Biochemist: A lone methionine sits on a loop in an otherwise helical site on our target, a YpoC family protein from Macrococcus.

The target: MNTRVKELEQILDVYSSERMLNSNEAKQLLDEYYHYILHLMNELNGVSHEKQVSSFTIKPLNYDERIQYINERKYHFMGYQQMKTMINELNKLIAVQHIKKKRQQ

The starting nanobody, numbered sequentially along its chain: QVQLVESGGGSVQAGGSLRLSCAASGRISDRVLVAWFRQAPGKERENVAVIWWSGGRTYYAESVKGRFTISRDNAKNTVYLQMNSLKPEDTAVYYCAALVEELNPYGNPIGVIYWGQGTQVTVSS

The two are predicted to dock like this:
Amino acid sequence: MNTRVKELEQILDVYSSERMLNSNEAKQLLDEYYHYILHLMNELNGVSHEKQVSSFTIKPLNYDERIQYINERKYHFMGYQQMKTMINELNKLIAVQHIKKKRQQ
Amino acid sequence: QVQLVESGGGSVQAGGSLRLSCAASGRISDRVLVAWFRQAPGKERENVAVIWWSGGRTYYAESVKGRFTISRDNAKNTVYLQMNSLKPEDTAVYYCAALVEELNPYGNPIGVIYWGQGTQVTVSS
């Protein structure tokens, strides 16, 4: 887990519990958190810069629908919860990919 | 550059009180909030209390409501956590954190989170 991502979650969880995710300061943190999803997608797909969400070949289950869901609710607790779930799934997919690479000769 | 230094930790018997201080040094631009977190052995770090700088709104975790009070002293640039009726389950390292709005080199606001190094609180039965 990236240290910055963990910091974001710790602060954003407070904003979420207080129903303040639509505040200006929370929006800035949520935008950063969302962009981290794209960085993980690039890592998973072996690319050096961000792509539009529909162009990736290796994706979490239902990725395209879930990204659309997130973008419609980015500053709402439901969108934030989906981003947390997506990041957790992406970290697991990346970890599996690293295990497969270590098994290659 | 902002540094946060916690103090006031120590050992106390159940039912006792401690007051933690979080002193900020350096130039602080637009402080948004200060929060106390704690991490007990083998557990994830959890939020304890928050004070928002504008308006003075506060938040407390359910486990500490009515026992802990967060406050600030603007003259001393310090935030306090008054911990009363302490229980053994309050034993943890306590961290303060500050969310600060700063400007990046292009003049746009960004949120920066500063953390202290932590202070140990031990509550014996």
């Amino acid at each position: 887990m990236n240290t910055r991502v963990k910091e974001l979650e710790q602060i954003l969880d407070v904003y979420s519990s207080e129903r303040m995710l639509n505040s200006n300061e929370a929006k800035q943190l949520l935008d950063e958190y969302y962009h981290y999803i794209l960085h993980l997608m690039n890592e998973l797909n072996g690319v050096s810069h961000e792509k539009q969400v529909s162009s990736f070949t290796i994706k979490p289950l239902n990725y395209d629908e879930r990204i659309q869901y997130i973008n419609e609710r980015k500053y709402h607790f439901m969108g934030y919860q989906q981003m947390k779930t997506m990041i957790n799934e992406l970290n697991k997919l990346i970890a599996v990919q690293h295990i497969k690479k270590k098994r290659q000769q | 550059q902002v540094q946060l230094v916690e103090s006031g930790g120590g050992s106390v018997q159940a039912g006792g009180s401690l007051r933690l201080s979080c002193a900020a040094s350096g130039r602080i631009s637009d402080r948004v909030l200060v929060a106390w977190f704690r991490q007990a052995p083998g557990k994830e770090r959890e939020n304890v209390a928050v004070i928002w700088w504008s308006g003075g709104r506060t938040y407390y975790a359910e486990s500490v409501k009515g026992r802990f009070t967060i406050s600030r002293d603007n003259a001393k640039n310090t935030v306090y956590l008054q911990m009363n009726s302490l229980k053994p389950e309050d034993t943890a390292v306590y961290y303060c954190a500050a969310l600060v709005e700063e400007l990046n080199p292009y003049g746009n606001p960004i949120g920066v989170i500063y953390w202290g190094q932590g202070t140990q609180v031990t509550v014996s039965s």

Structural biologist: All the structures and outcomes here come from a model, so they are plausible but untested predictions. Edited residues belong to the binder, and the partners they touch belong to the target. Each design is compared with the baseline, the best so far.

Biochemist: Take Y59R with E101T. Tyr59 in CDR2 rests against Glu18, and Glu101 in CDR3 grazes Gln28. Does predicted binding rise?

Structural biologist: No, it stays flat, so the baseline stands. Arg59 adds a salt bridge to Glu18, Thr101 has no steady partner, and the binder's Trp115 loses its hydrogen bond to Glu7. Gains and losses may cancel.

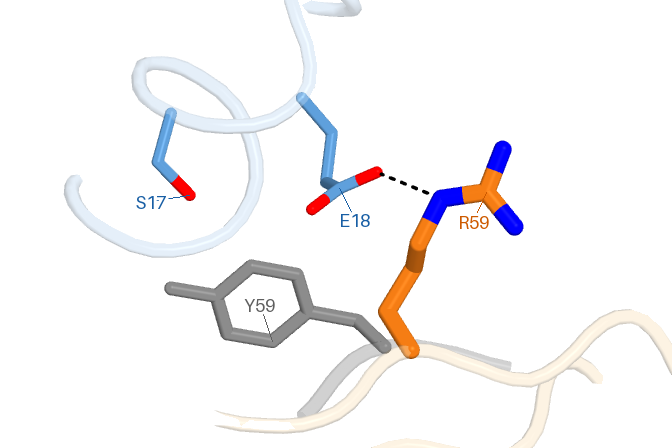
Y59R near Ser17 and Glu18, with the old side chain gray, the new one orange and target residues blue. Dashes in these pictures mark polar contacts in a single prediction; only those that persist from model to model count as bonds in the text.

Biochemist: P105S and G111L are both in CDR3. Pro105 has no steady contact, and Gly111 hydrogen-bonds to Arg4 through its backbone. Stronger or weaker?

Structural biologist: Stronger, in the model, and this becomes the baseline. Leu111 keeps that bond and packs against Glu25, Gln28 and Leu29, although the binder's Leu99 loses its contacts. Ser105 stays clear of the target, so the added nonpolar packing is the likelier cause.

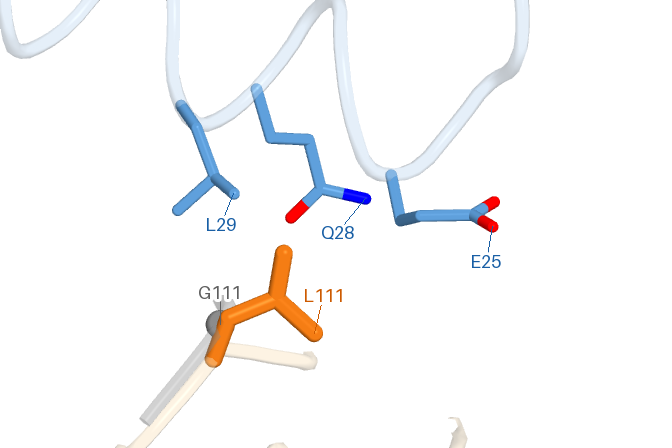
G111L beside target Glu25, Gln28 and Leu29.

Biochemist: Rate Y59K with I113K. Tyr59 touches Glu18, and Ile113 in CDR3 lies against Glu7.

Structural biologist: It hurts predicted binding badly. No reliable pose emerges, so contacts cannot tell us why. Putting lysines where acidic neighbors are available is apparently not enough.

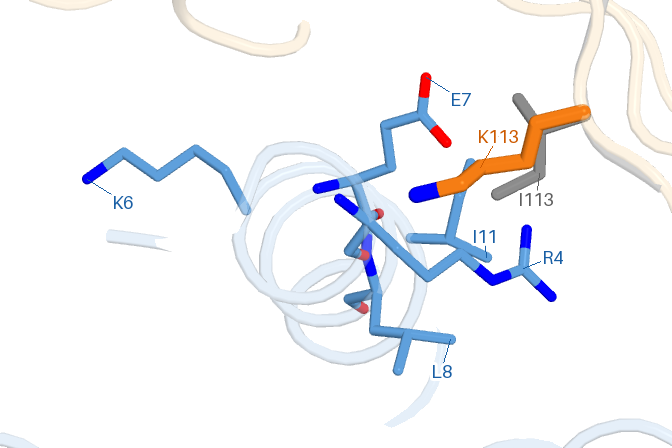
I113K, overlaid on the earlier pose, near target Arg4, Glu7 and Ile11.

Biochemist: Consider D30G with W52F. Asp30 in CDR1 has no steady partner. Trp52 in CDR2 contacts Val14 and the loop's Met20, and hydrogen-bonds to Tyr15. Does binding improve?

Structural biologist: No, it is predicted to fall sharply. Phe52 touches Tyr15 and Met20 but loses Val14 and the hydrogen bond, probably because its ring is smaller and has no NH donor. Gly30 touches nothing, though it could alter the loop.

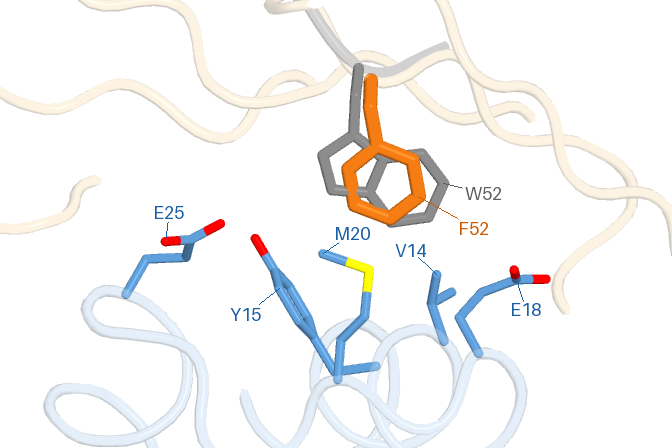
W52F among target Val14, Tyr15 and Met20.

Biochemist: What about E101K alone, where Glu101 only brushes Gln28? Stronger or weaker?

Structural biologist: Stronger by prediction, and we carry it forward. Lys101 packs against Glu25 and forms a salt bridge with it, while the binder's Pro109 gains a backbone hydrogen bond to Gln28. Replacing an acid with a base plausibly suits this acidic neighborhood.

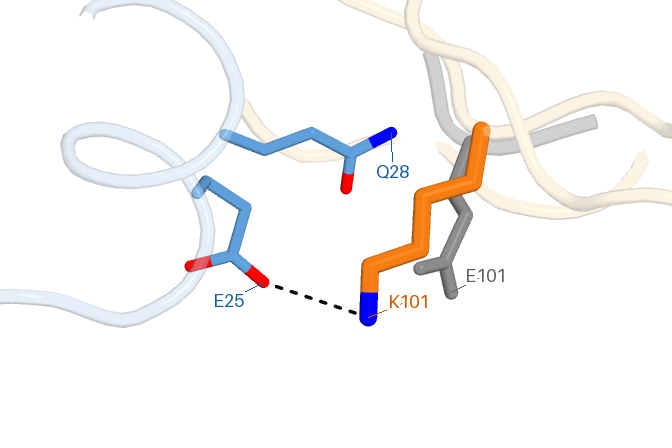
E101K beside target Glu25 and Gln28.

Biochemist: Rate K101F with L111P. Lys101 pairs with Glu25, and Leu111 covers Glu25, Gln28 and Leu29 while bonding to Arg4.

Structural biologist: Neutral in the model, so the baseline stays. Phe101 trades the salt bridge for packing against Glu25 and Gln28, and Pro111 retains Arg4 and Leu29. The phenyl ring may cover what the leucine leaves.

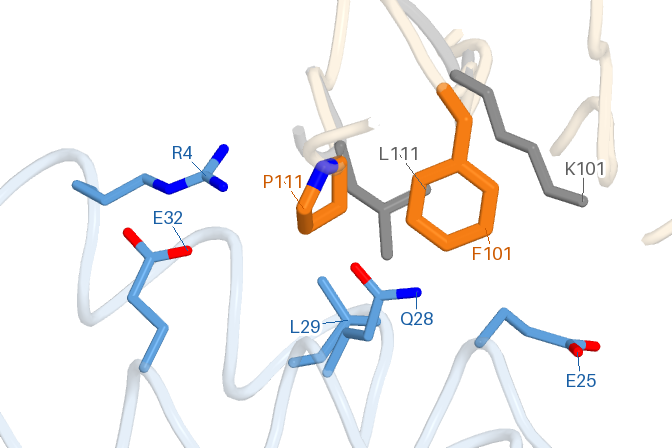
K101F and L111P near target Arg4, Glu25, Gln28 and Leu29.

Biochemist: Now V50T with I113Y. Val50 in CDR2 sits against Val14, and Ile113 against Glu7. Does binding rise?

Structural biologist: No, the prediction drops steeply, without a dependable pose. A hydroxyl facing the nonpolar Val14 could be costly, as could a bulky ring at 113, but I cannot separate them.

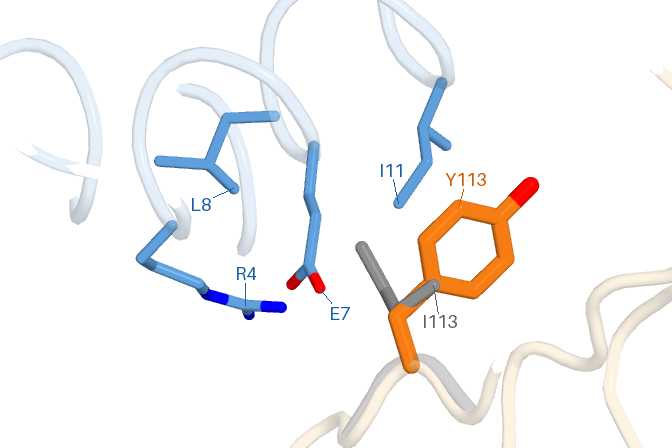
I113Y near target Arg4, Glu7 and Ile11.

Biochemist: Suppose we pair W52M with L111N. Trp52 spans Val14, Tyr15 and Met20, and Leu111 spans Glu25, Gln28 and Leu29. Stronger or weaker?

Structural biologist: Far weaker, by prediction, and the model cannot place the binder with confidence. Losing the indole and making 111 polar might each weaken a packing patch.

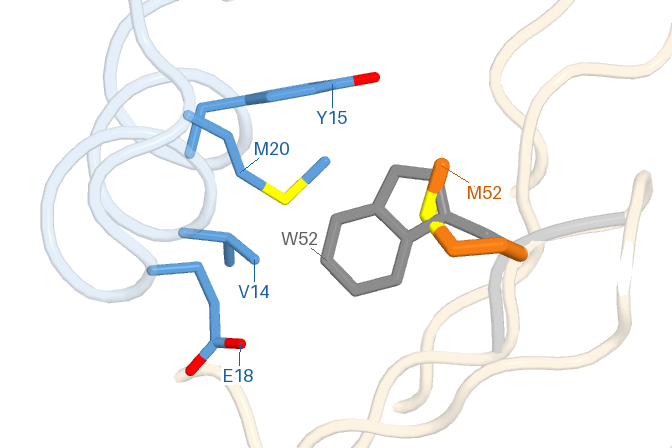
W52M, overlaid on the earlier pose, near target Val14, Tyr15 and Met20.

Biochemist: How do you rate D30N with N104D? Neither Asp30 nor CDR3's Asn104 holds a steady contact.

Structural biologist: It helps predicted binding and becomes the baseline. Neither new residue engages the target, so the contacts leave this gain unexplained.

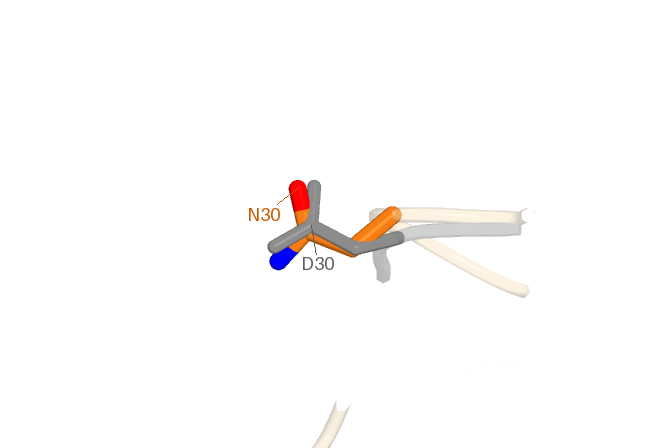
D30N, with no target residue close enough to draw.

Biochemist: Take L33F with W52F. Leu33 in CDR1 touches Tyr15, the residue that Trp52 hydrogen-bonds to. Does binding go up?

Structural biologist: No, computed binding falls a long way. Phe33 reaches Ile11 as well as Tyr15, but Phe52 again gives up Val14 and the hydrogen bond. The extra contact seemingly cannot make up for the indole.

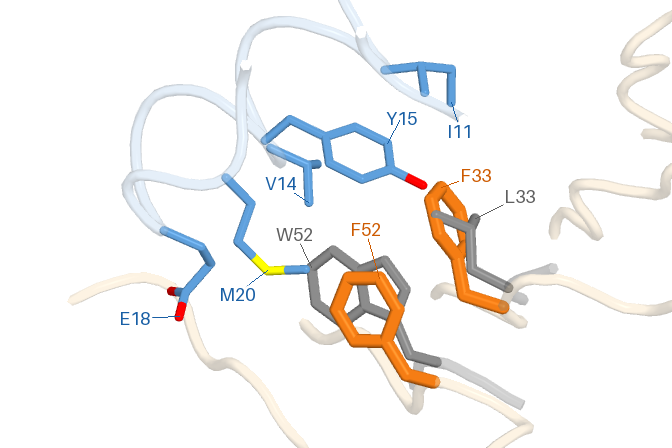
L33F and W52F near target Ile11, Val14, Tyr15 and Met20.

Biochemist: Next is R31I with Y59W. Arg31 in CDR1 has no steady partner, and Tyr59 now lies across Val14, Ser17 and Glu18. Stronger or weaker?

Structural biologist: Stronger in the model, so both edits are kept. Trp59 packs against Val14 and Glu18 and hydrogen-bonds to Ser17, and framework Arg45 gains a backbone bond to target Gln10. Ile31 makes no steady contact, which points to the indole without proving it.

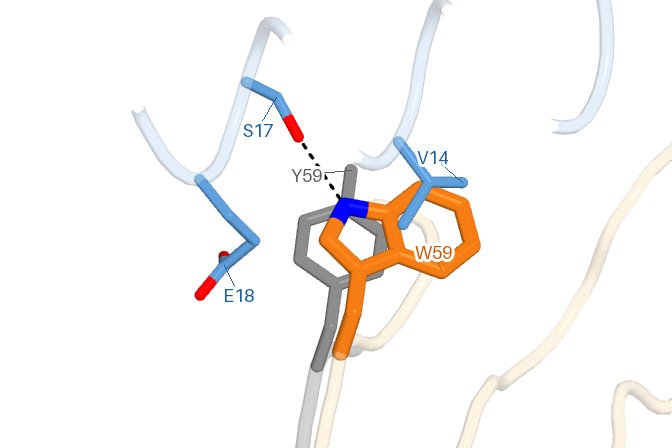
Y59W beside target Val14, Ser17 and Glu18.

Biochemist: Rate W59Y with I113N. Trp59 has that bond to Ser17, and Ile113 still rests on Glu7.

Structural biologist: It hurts, with a clear predicted drop. Tyr59 keeps the packing but lacks the Ser17 bond, while Asn113 touches Glu7 and hydrogen-bonds to Arg4. Either the lost bond or the added polarity could be responsible.

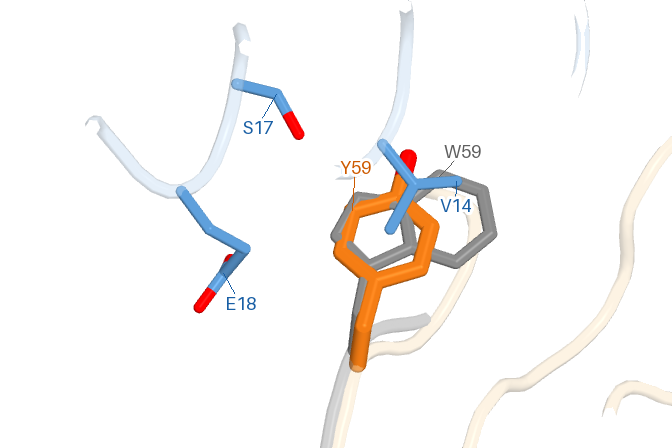
W59Y beside target Val14, Ser17 and Glu18.

Biochemist: Consider L33F with R57E. Leu33 meets Tyr15. Arg57 in CDR2 forms a salt bridge with Glu18, bonds to its backbone and leans on Met20. Does binding rise?

Structural biologist: No, it is expected to fall heavily, and no trustworthy pose remains. A glutamate facing Glu18 would probably turn attraction into repulsion, though Phe33 may share the blame.

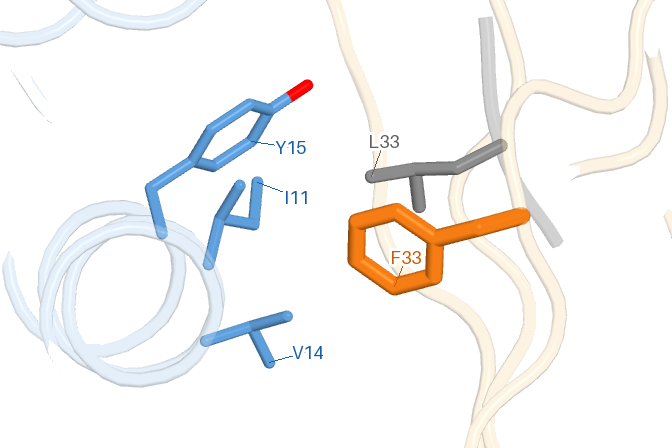
L33F near target Ile11, Val14 and Tyr15.

Biochemist: What if W52F joins W59Y? These tryptophans both touch Val14, and they bond to Tyr15 and Ser17 respectively. Stronger or weaker?

Structural biologist: Much weaker, the model says. Both hydrogen bonds vanish, and Phe52 loses Val14. The drop exceeds that of the earlier design containing W59Y, which suggests that position 52 matters greatly.

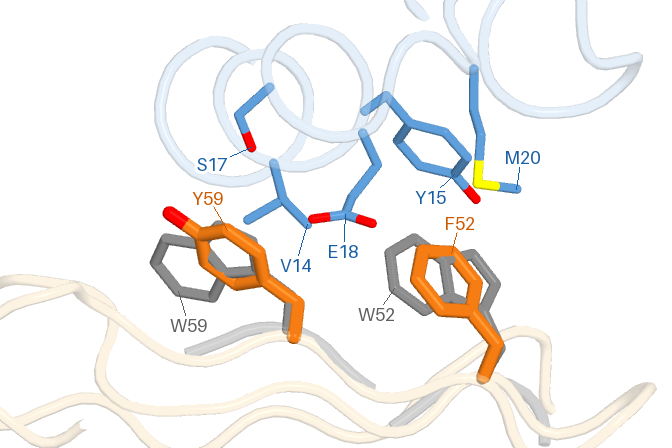
W52F and W59Y near target Val14, Tyr15, Ser17 and Met20.

Biochemist: Rate I110K, where CDR3's Ile110 just skims Gln28.

Structural biologist: Neutral for predicted binding, and it is not adopted. Lys110 skims Gln28 too, so this side chain probably contributes little.

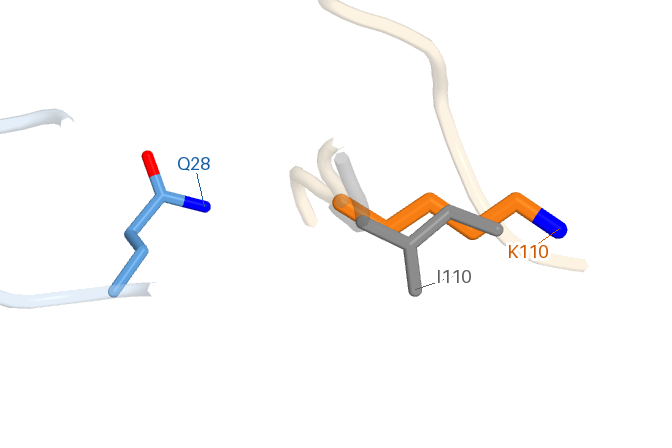
I110K near target Gln28.

Biochemist: Next door, Pro109 bonds to Gln28 through its backbone. Does P109F raise binding?

Structural biologist: No, the prediction stays level and the baseline holds. Phe109 keeps the bond, as a main-chain contact allows. The binder's Lys101 loses its hold on Glu25, so that salt bridge looks dispensable.

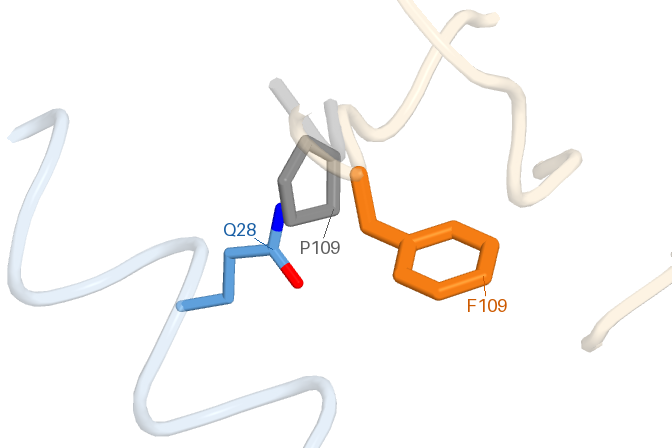
P109F near target Gln28.

Biochemist: Now V50L with I113K, where Val50 touches Val14 and Ile113 touches Glu7. Stronger or weaker?

Structural biologist: Far weaker in the model. Leu50 still meets Val14. Lys113 pairs with Glu7 and touches Ile11, but brings its positive charge close to Arg4. The binder loses hydrogen bonds from Leu111 to Arg4, Trp115 to Glu7 and Arg57 to Glu18. Repulsion may contribute, as may the larger residue at 50.

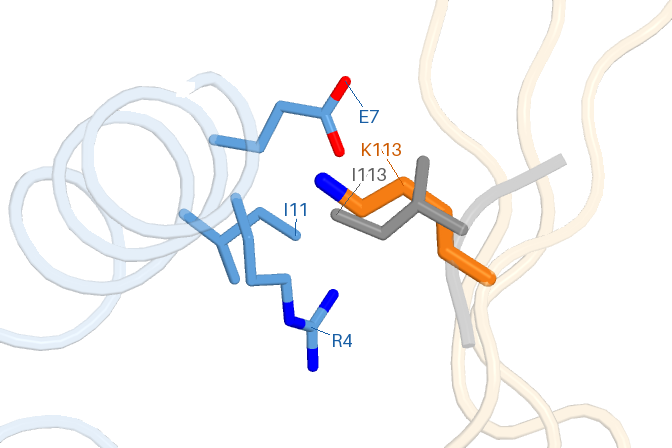
I113K among target Arg4, Glu7 and Ile11.

Biochemist: Rate W52L with P109L. Trp52 contacts Val14, Tyr15 and Met20, and Pro109 bonds to Gln28.

Structural biologist: It hurts predicted binding severely. Leu52 retains only Met20, and Leu109 merely grazes Gln28. Every design lacking Trp52 so far fares poorly, so I suspect that edit most.

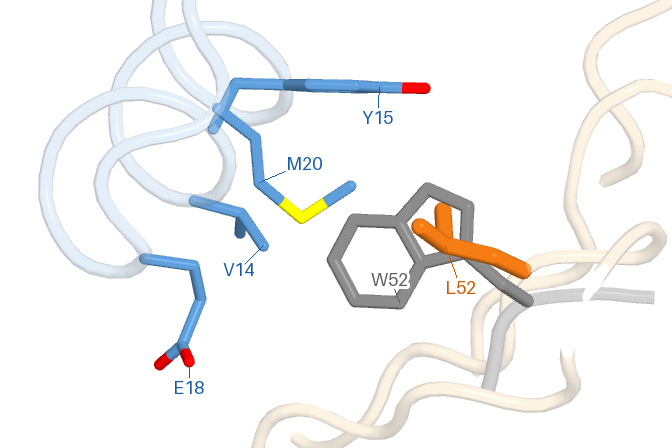
W52L near target Val14, Tyr15 and Met20.

Biochemist: Take L111S alone. Leu111 bonds to Arg4 and packs against Glu25, Gln28 and Leu29. Does binding rise?

Structural biologist: No, it is predicted to plunge. Ser111 keeps Arg4 and Leu29 and adds a hydrogen bond to Gln28, but the packing against Glu25 and Gln28 goes, as does the binder's Pro109 bond to Gln28. A small polar group seems a poor substitute for nonpolar bulk here.

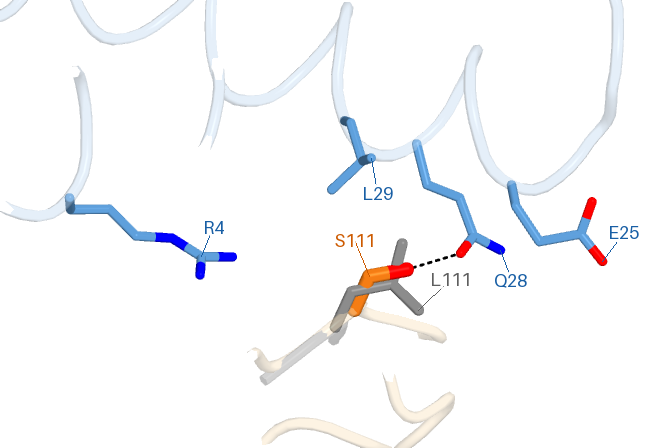
L111S near target Arg4, Glu25, Gln28 and Leu29.

Biochemist: Which design comes out best overall?

Structural biologist: The one carrying D30N, R31I, Y59W, E101K, N104D, P105S and G111L. It is predicted to bind far better than the starting nanobody, with a confidently modelled interface.

Its sequence: QVQLVESGGGSVQAGGSLRLSCAASGRISNIVLVAWFRQAPGKERENVAVIWWSGGRTWYAESVKGRFTISRDNAKNTVYLQMNSLKPEDTAVYYCAALVKELDSYGNPILVIYWGQGTQVTVSS

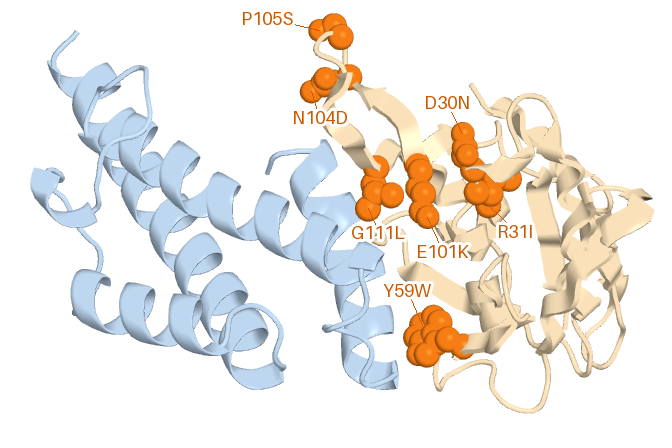
The final complex, with the target pale blue, the binder pale orange and the changed side chains as orange spheres.

Biochemist: So what does this target want from a binder?

Structural biologist: The predictions favor large rings that both pack and hydrogen-bond around target Val14: Trp52 reaching Tyr15 and Met20, and Trp59 reaching Ser17. They favor a nonpolar residue at binder position 111, such as leucine, against Leu29, with its backbone bonded to Arg4. Positive side chains suit the target's acids, Arg57 at Glu18 and Lys101 at Glu25, although phenylalanine at 101 is tolerated alongside Pro111. Binder positions 109 and 110 allow some variation.

They argue against shrinking Trp52, putting small polar residues at 111 or placing an acid at 57. They also favor keeping Leu33, Val50 and Ile113, and especially avoiding lysine at 113 beside target Arg4. Of these warnings, only serine at 111 rests on an isolated edit; the others are inferred from pairs.